Two Helices on a Leader Peptide Domain: What Helps and What Hurts

The target is an NHLP leader peptide domain-containing protein from the bacterium Actinoplanes; the sequence used here may be only one domain of it. The binder is a minibinder of 67 residues whose two long helices both lie against the target. Structures and binding outcomes alike are computed, not measured, so any of them may be mistaken.

Target sequence: MSAEETDFSEFDRAYQGLLAKVWGDDAALAALLADPKQFAVEAGLPVDPAATVTVDRSQPEELLTRTEILQAFHGTPGTHVLRVPEHAPIDLSELTDEDLELIAAGINVNINLYQAK
Starting binder sequence: SRRRRRRIRILERIVRNAREVAREIERELRRNRRLSRRRRRELWDRHFQLKVLIQLARLAIQSLRRA

Structure prediction before any mutation:
């Protein structure tokens, strides 16, 4: 494993935690929107102290890829863009039991499940 | 209720299955040094998506347990 992949793994954990926190808690979302830079630093993201941090609430049709998240976070000098969709693109609480069963079964059979779309 | 418990069990299976696939991806990334840069990116993209799916399933379970 390269050192770059190890560093991105720590990023991944912090970002996934940020998403779970704000999707699970309206107060956390409000805190993120009120001061995105502070929130990102506290979540453990590697924020450049000189950069601004903004939030992109736009809704993708599928789960964001790591590549898309990194492009937003690192892609513009001087600014980190946090892609935090207003809702998860898949709302498991809204699916039928049958749809959930299909998701459970599909994970094991197709390692490229999300890429095939 | 019975329906709620069934739904939680399905969600728990999603978590278990997603974790197993994520671990398989981690093993592949660690052990296969001949992966192209593009293929490594694709594997990391899927791994990330699986980890997010796990978090979504946990949120749904938490919601059902509160109900």
């Amino acid at each position: 494993m390269s050192a770059e992949e190890t560093d991105f793994s720590e990023f991944d954990r912090a970002y996934q935690g940020l998403l779970a926190k704000v999707w699970g808690d309206d107060a956390a979302l409000a805190a993120l929107l009120a001061d995105p830079k502070q929130f990102a630093v506290e979540a453990g993201l590697p924020v450049d102290p000189a950069a601004t941090v903004t939030v992109d609430r736009s809704q993708p049709e599928e789960l964001l890829t790591r590549t898309e998240i990194l492009q937003a976070f690192h892609g513009t000098p001087g600014t980190h863009v946090l892609r935090v969709p207003e809702h998860a693109p898949i709302d498991l609480s809204e699916l039928t039991d049958e749809d959930l069963e299909l998701i459970a079964a599909g994970i094991n059979v197709n390692i490229n499940l999300y890429q095939a779309k | 209720s019975r329906r709620r418990r069934r739904r939680i069990r399905i969600l728990e299976r999603i978590v278990r299955n997603a974790r197993e696939v994520a671990r398989e991806i981690e093993r592949e990334l660690r052990r296969n040094r001949r992966l192209s840069r593009r293929r490594r990116r694709e594997l990391w993209d899927r791994h990330f998506q699986l980890k997010v799916l796990i978090q979504l399933a946990r949120l749904a379970i938490q919601s059902l347990r509160r109900a």

The site on the target has three kinds of surface. The first is a greasy stretch made by Trp23, Ala88, Pro89, Leu92, Leu100, Ile103, Ala104 and Ile107. The second is an acidic edge, Asp97 and Glu101. The third is a mixed patch where Phe8, Asp12, Tyr15, Gln16, Arg66 and Ile69 sit close to the loop of Leu63, Leu64 and Thr65.

In the starting design, the binder's helix 1 places Arg6, Arg7 and Arg13 at the acidic edge and Ile10, Leu11 and Ile14 on the greasy stretch. Helix 2 sets Phe48 into the mixed patch, Gln49 by the loop, and Leu53, Leu56 and Leu59 on greasy residues. Each variant below is compared with the running best, which at first is this design.

The first variant combines E24A and Q49E. Binder Glu24, on helix 1, has no steady contact with the target. Gln49, on helix 2, rests on Leu63 and Thr65, and its side chain hydrogen-bonds to the backbone of Leu63. E24A with Q49E on the target: probable impairment, by prediction, so the running best stays. Glu49 still touches Leu63 but loses the hydrogen bond. A likely reason is that a charged acid replaces a neutral amide that suited this loop, though two changes are made at once.

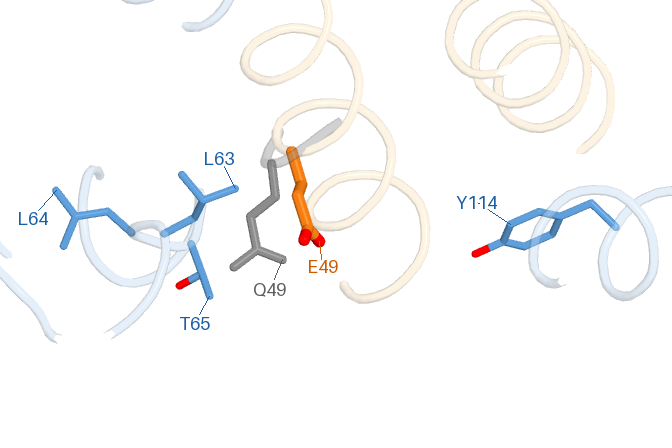
Q49E in close-up, with the old side chain in gray, the new one in orange and target residues Leu63, Leu64, Thr65 and Tyr114 in blue. In every panel, a dashed line is a polar contact in that particular model; the discussion ignores those that don't recur across predictions.

The next variant carries R7L, F48H and L59P. Arg7 forms a salt bridge with Asp97 and hydrogen-bonds to the backbone of Leu92, Ser93 and Leu95. Phe48 lies against Asp12, Tyr15, Gln16, Arg66 and Ile69, while Leu59 touches Trp23 and Gly24. R7L, F48H and L59P, when placed in the running best, unfavorably shift predicted binding to the target, and by a large margin. None is kept. The model finds no reliable placement for this variant, so there are no new contacts to read. One plausible contributor is the loss of the positive charge facing Asp97, but the three changes cannot be separated.

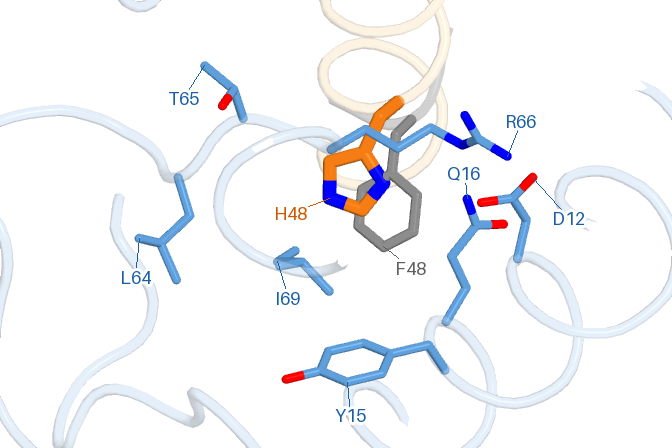
F48H in close-up, with target residues Asp12, Tyr15, Gln16, Arg66 and Ile69 among those drawn.

E24A now appears alone. As before, Glu24 touches nothing on the target steadily. Variant E24A is annotated as affinity-preserving, again by prediction, and the running best is unchanged. Ala24 makes no steady contact either, which fits a position that faces away from the interface. The result also makes Q49E the likelier source of the loss in the first variant.

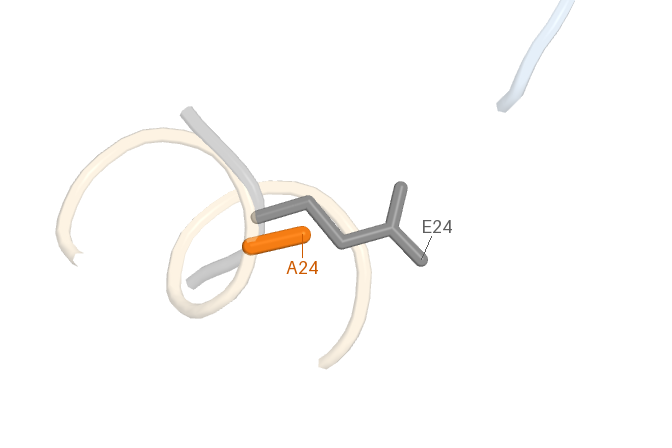
E24A in close-up, with no target residue close enough to be drawn.

I14K, L53F and L56Y come together next. Ile14 sits on Leu100, Ile103 and Ala104; Leu53 on Leu92 and Ile107; Leu56 on Trp23, Ala88 and Leu92. The trio weakens predicted binding severely, and none of it is carried forward. Once more the model settles on no trustworthy pose. Lys14 would bring a charge to a nonpolar part of the target, a probable penalty, but the two larger aromatic side chains may matter as well.

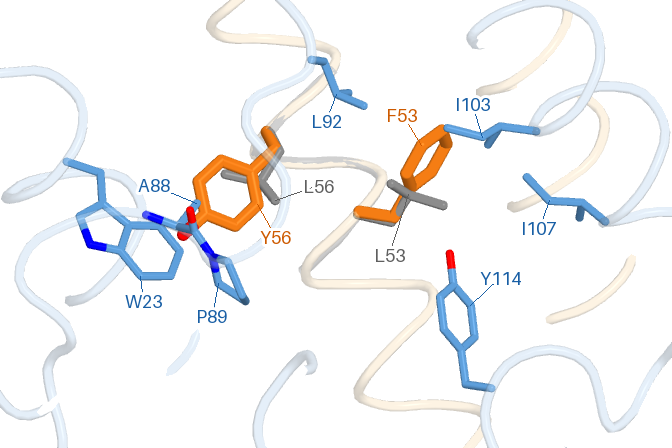
L56Y and L53F in close-up, the variant laid onto the earlier design's pose, with target residues Trp23, Ala88, Leu92, Ile103 and Ile107 among those drawn.

The next variant pairs K51G with Q55V, one helical turn apart on helix 2. Lys51 rests on Gln16 and Gln55 on Ala20. K51G with Q55V on the target: probable improvement, as predicted, and both changes enter the running best. Gly51 keeps only a light touch on Gln16, while Val55 reaches both Gln16 and Ala20. Elsewhere, Phe48 gains a hydrogen bond from its own backbone to Gln16, Leu53 gains Ile103 and Arg46 gains Tyr114, while Arg7, Arg41 and Asp45 each lose a contact. A nonpolar valine probably suits Ala20 better than a polar glutamine, though the pair is not tested apart.

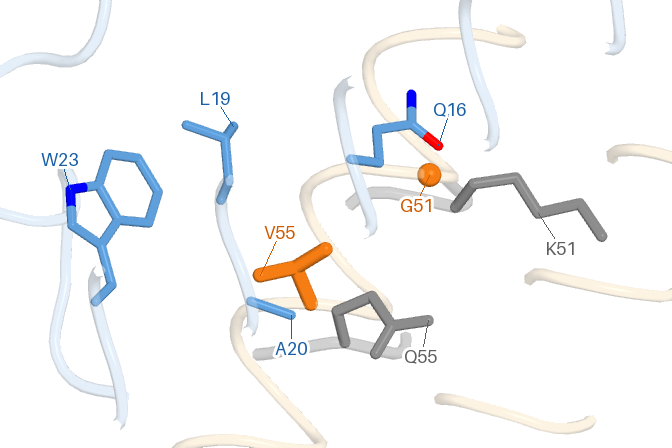
Q55V and K51G in close-up, with target residues Gln16, Leu19, Ala20 and Trp23.

I10A, R30H and L43E follow. Ile10 contacts Asp97, Leu100 and Glu101; Arg30 only grazes Glu5; Leu43 lies on Tyr114. I10A, R30H and L43E, when placed in the running best, leave predicted binding to the target where it was, and they are not adopted. Ala10 makes slight contact with Leu100 and Ala104, His30 rests on Met1, and Glu43 reaches nothing steadily. Arg7 now touches Leu100, Trp44 touches Glu5, and the Asp45 side chain hydrogen-bonds to the backbone of Arg66. These gains may offset the smaller alanine, but that is a guess.

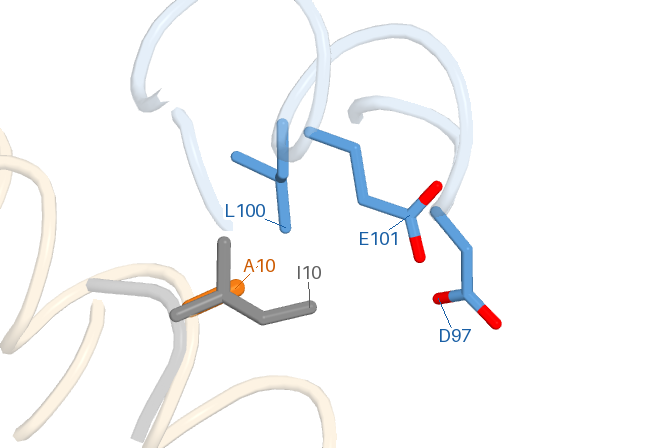
I10A in close-up, with target residues Asp97, Leu100 and Glu101.

The following variant holds R41D, F48P and L64V. Arg41 has only a faint contact with Thr67. Phe48 covers Tyr15, Gln16, Arg66 and Ile69, with its backbone bonded to Gln16, and Leu64 sits on Ser93. Variant R41D, F48P, L64V is annotated as strongly affinity-lowering, a prediction that leaves the running best in place. Pro48 keeps only Arg66, and neither Asp41 nor Val64 holds a steady contact. Val55 picks up Leu19 and Trp23, and Arg7 picks up Leu100, but Leu11 loses Leu92. The missing aromatic ring at 48 is a likely factor, not an isolated one.

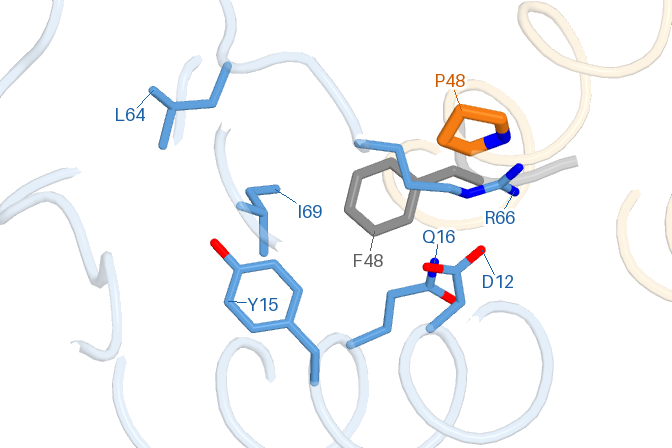
F48P in close-up, with target residues Asp12, Tyr15, Gln16, Arg66 and Ile69 among those drawn.

R6S, L53M and L56V are next. Arg6 forms a salt bridge with Asp97, Leu53 touches Ile103 and Ile107, and Leu56 covers Pro89 and Leu92. Together they have no effect on predicted binding, and the running best stays as it is. Ser6 hardly reaches Asp97, Met53 keeps Ile103, and Val56 touches Pro89, Ile90 and Leu92. The contacts of Gln62 with the Gly24 backbone and of Leu64 with Ser93 disappear. The steady outcome may reflect that 53 and 56 both remain nonpolar.

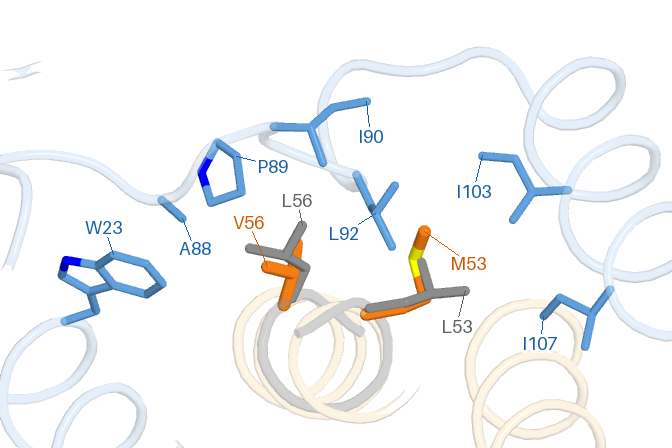
L56V and L53M in close-up, with target residues Trp23, Pro89, Ile90, Leu92, Ile103 and Ile107 among those drawn.

R41I is a single change. Arg41, on helix 2, has just a weak contact with Thr67. R41I on the target: probable improvement, according to the prediction, and Ile41 joins the running best. Ile41 has the same weak contact with Thr67, so the contacts do not explain the gain.

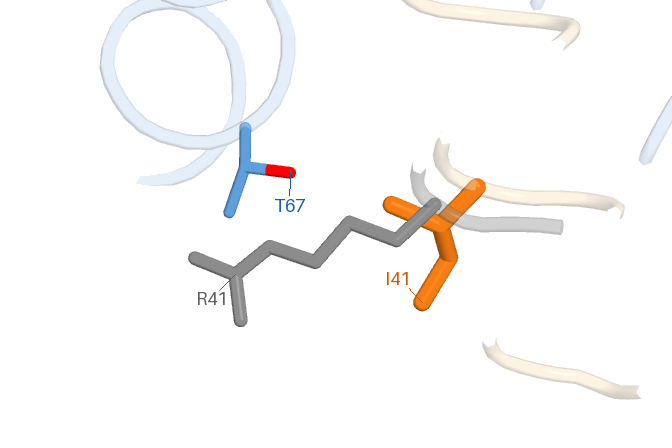
R41I in close-up, with target residue Thr67.

W44I, D45E and R46T alter three neighbors on helix 2. Trp44 lies on Met1, Ser9 and Arg66; Asp45 lightly touches Arg66; Arg46 brushes Ile107, Asn108, Asn110 and Ile111. W44I, D45E and R46T, when placed in the running best, favorably shift predicted binding to the target, and all three are carried forward. Ile44 sits on Phe8 and Arg66. Glu45 contacts Thr65 and Arg66, and its side chain hydrogen-bonds to the backbone of Arg66. Thr46 has no steady contact, and Arg40 loses its salt bridge with Glu5. Glutamate is longer than aspartate and carries the same negative charge, which plausibly helps it engage Arg66, but the three are never separated.

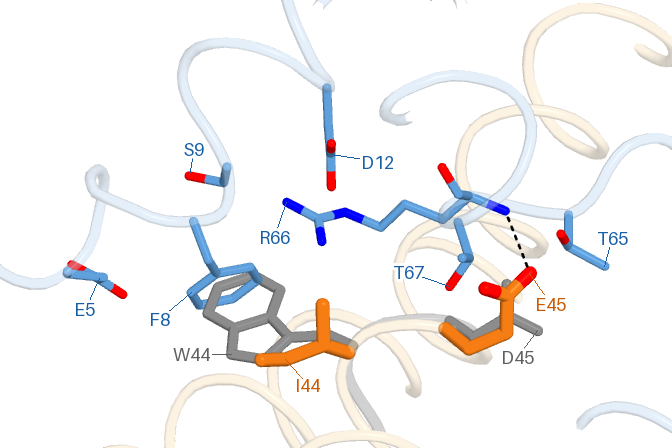
W44I and D45E in close-up, with target residues Phe8, Ser9, Thr65 and Arg66 among those drawn.

R39K stands alone. The Arg39 side chain hydrogen-bonds to the backbone of Leu113 and rests on Tyr114. Variant R39K is annotated as affinity-preserving, as a prediction, and is not kept. Lys39 loses both contacts and lies near Lys117, a like charge. Why this costs nothing is not clear from the contacts; perhaps they contribute little.

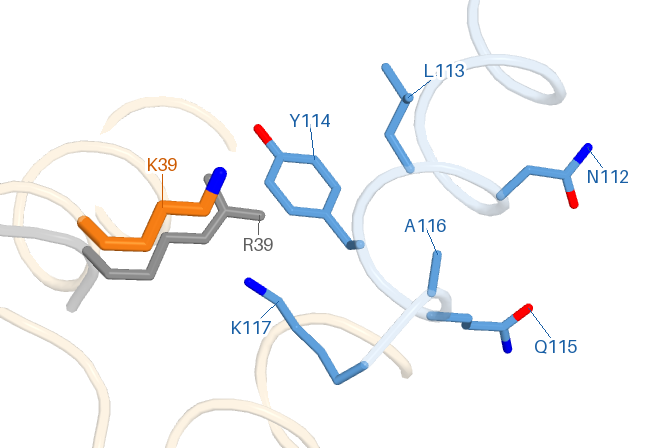
R39K in close-up, with target residues Leu113, Tyr114 and Lys117 among those drawn.

V21I, L29I and L56H come as a set. Val21 touches Ile107, Leu29 touches Phe8, and Leu56 covers Trp23, Pro89 and Leu92. The set weakens predicted binding, and the running best holds. Ile21 and Ile29 keep their partners, while His56 rests on Trp23, Ala88 and Leu92. Glu26 gains Phe8, but Asn17 loses Ile107 and Leu64 loses Ser93. The more polar histidine is a probable poor match for this greasy surface, although the other two changes are not ruled out.

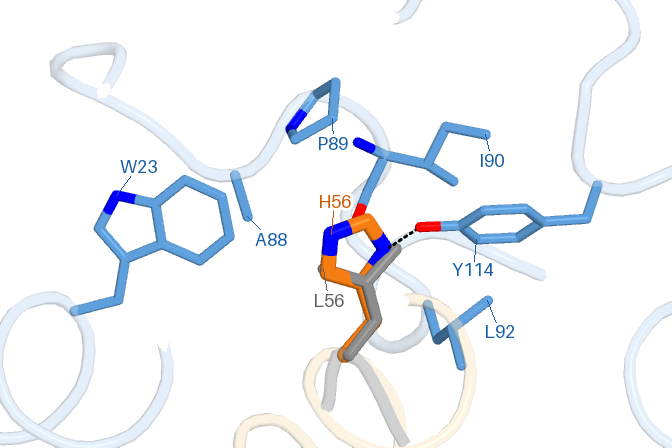
L56H in close-up, with target residues Trp23, Ala88, Pro89 and Leu92 among those drawn.

R6K, L11M and F48Y are combined next. Arg6 forms salt bridges with Asp97 and Glu101, Leu11 sits on Leu92 and Leu100, and Phe48 covers Asp12, Tyr15, Gln16, Arg66 and Ile69. R6K, L11M and F48Y on the target: probable impairment, in the model's estimate, so none is adopted. Lys6 keeps only Asp97, Met11 keeps both leucines, and Tyr48 loses Ile69. Arg3 gains a salt bridge with Asp97, while Leu56 trades Trp23 for Ile90. Tyrosine's added polar group may sit poorly near Ile69, but the set does not isolate it.

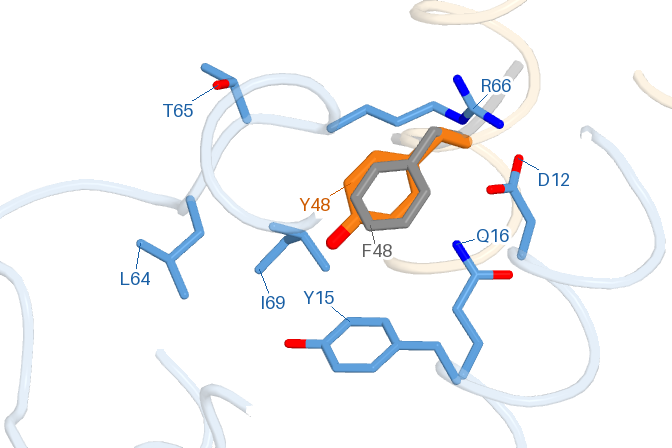
F48Y in close-up, with target residues Asp12, Tyr15, Gln16, Arg66 and Ile69 among those drawn.

R30K is another single change. Arg30, toward the end of helix 1, rests on Met1. R30K, when placed in the running best, leaves predicted binding to the target where it was, and Arg30 stays. Lys30 has no steady contact. The positive charge is unchanged, and the lost contact was probably a minor one.

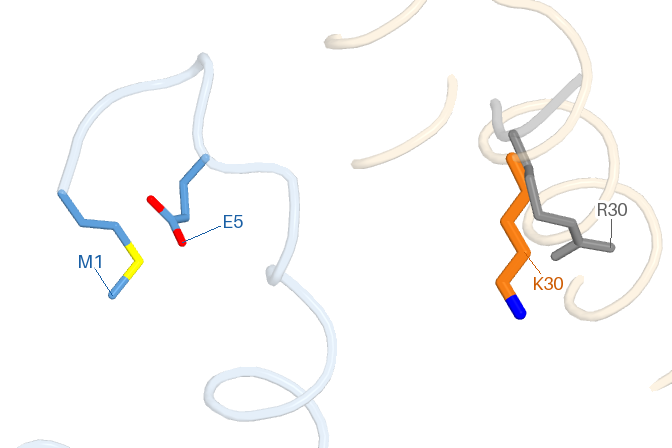
R30K in close-up, with target residues Met1 and Glu5.

E28S and R39T are paired. Glu28 barely meets Tyr114, while Arg39 has its hydrogen bond to the Leu113 backbone and its contact with Tyr114. Variant E28S, R39T is annotated as affinity-preserving, a predicted result, and neither change is carried on. Ser28 and Thr39 touch nothing steadily, though Val21 gains Ile111. As with R39K, losing the Arg39 contacts has no visible cost, which suggests that they matter little.

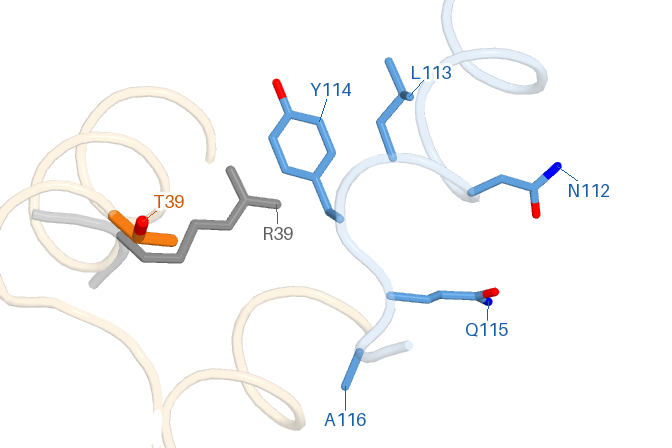
R39T in close-up, with target residues Asn112, Leu113 and Tyr114 among those drawn.

I14V and Q49W come together. Ile14 covers Leu100, Ile103 and Ala104, and the Gln49 side chain hydrogen-bonds to the backbone of Leu64. The pair weakens predicted binding, and the running best stays. Val14 loses Leu100; Trp49 rests on Leu63 and Leu64 but has no hydrogen bond. The loss of that polar contact is a likely factor, as it may be with Q49E, yet the smaller Val14 could share the blame.

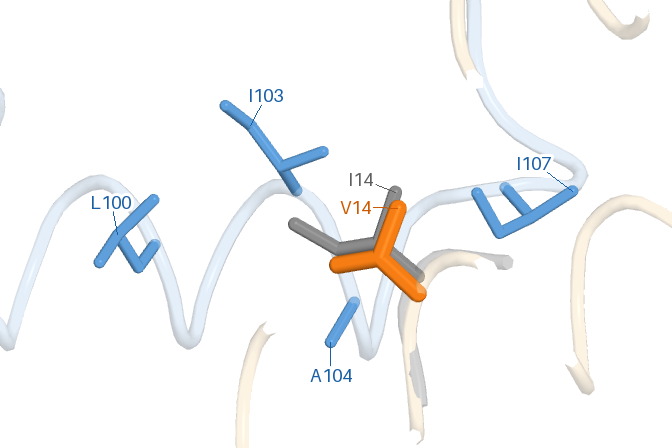
I14V in close-up, with target residues Leu100, Ile103, Ala104 and Ile107.

F48L is made on its own. Phe48 touches Asp12, Tyr15, Gln16, Arg66 and Ile69, and its backbone hydrogen-bonds to Gln16. F48L on the target: probable impairment, and a large one by prediction, so Phe48 stays. Leu48 keeps only Asp12 and Arg66, with its backbone now bonded to Asp12. His47 gains Ser9 and Asp12, but Leu56 loses Trp23 and Gln62 loses the Gly24 backbone. Leucine is nonpolar too, so the missing piece is probably the aromatic ring.

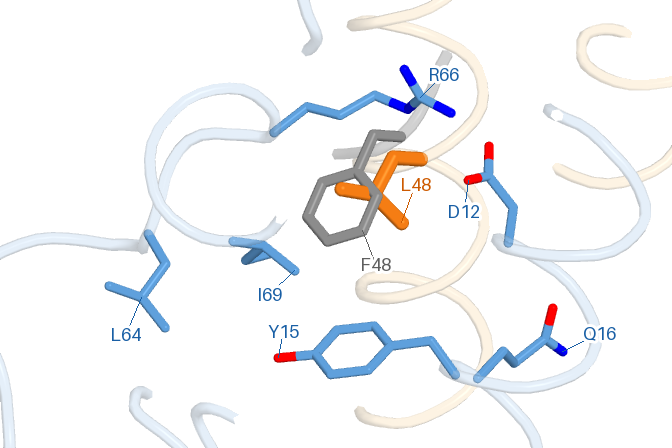
F48L in close-up, with target residues Asp12, Tyr15, Gln16, Arg66 and Ile69 among those drawn.

The overall best is therefore the design carrying K51G, Q55V, R41I, W44I, D45E and R46T, predicted to bind far better than the start.

Final binder sequence: SRRRRRRIRILERIVRNAREVAREIERELRRNRRLSRRRRIELIETHFQLGVLIVLARLAIQSLRRA

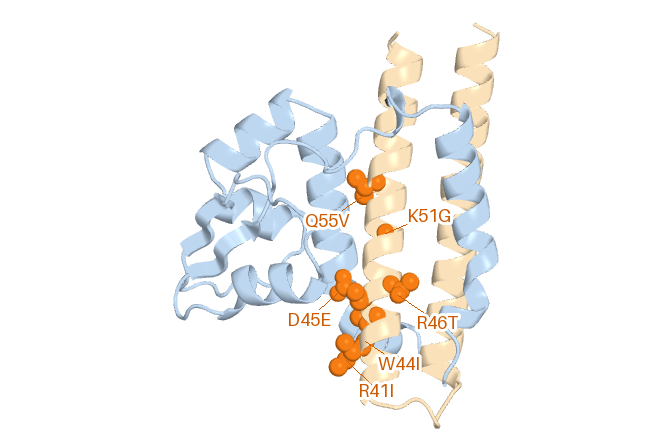
The whole final complex, with the target in pale blue, the binder in pale orange and the side chains that differ from the start shown as orange spheres.

What does this target want from a binder? The predictions favor, above all, phenylalanine at 48, against Tyr15, Gln16, Arg66 and Ile69. Leucine alone carries a large predicted cost there, and histidine, proline and tyrosine all appear in variants that lose. Position 49 favors a neutral polar side chain that can hydrogen-bond to the loop backbone; glutamate and tryptophan both come with predicted losses.

The greasy stretch calls for nonpolar side chains of moderate size. Isoleucine suits 14, and leucine suits 53 and 56, where methionine and valine are tolerated together. Charge at 14, and polar or bulky aromatic groups at 56, are best avoided, though these warnings come from combined changes. Valine at 55 belongs to a favorable pair, beside Ala20.

At the acidic edge, Arg6, Arg7 and Arg13 match Asp97 and Glu101. Arg6 looks partly replaceable, since serine is tolerated there in one set, and the evidence for Arg7 comes only from a combination. Near Arg66, Glu45 is favored as part of a trio, and Ile41 is predicted to help for reasons the contacts do not show. Positions 24, 30 and 39 seem free to vary, so changes there are not expected to yield much gain in predicted binding.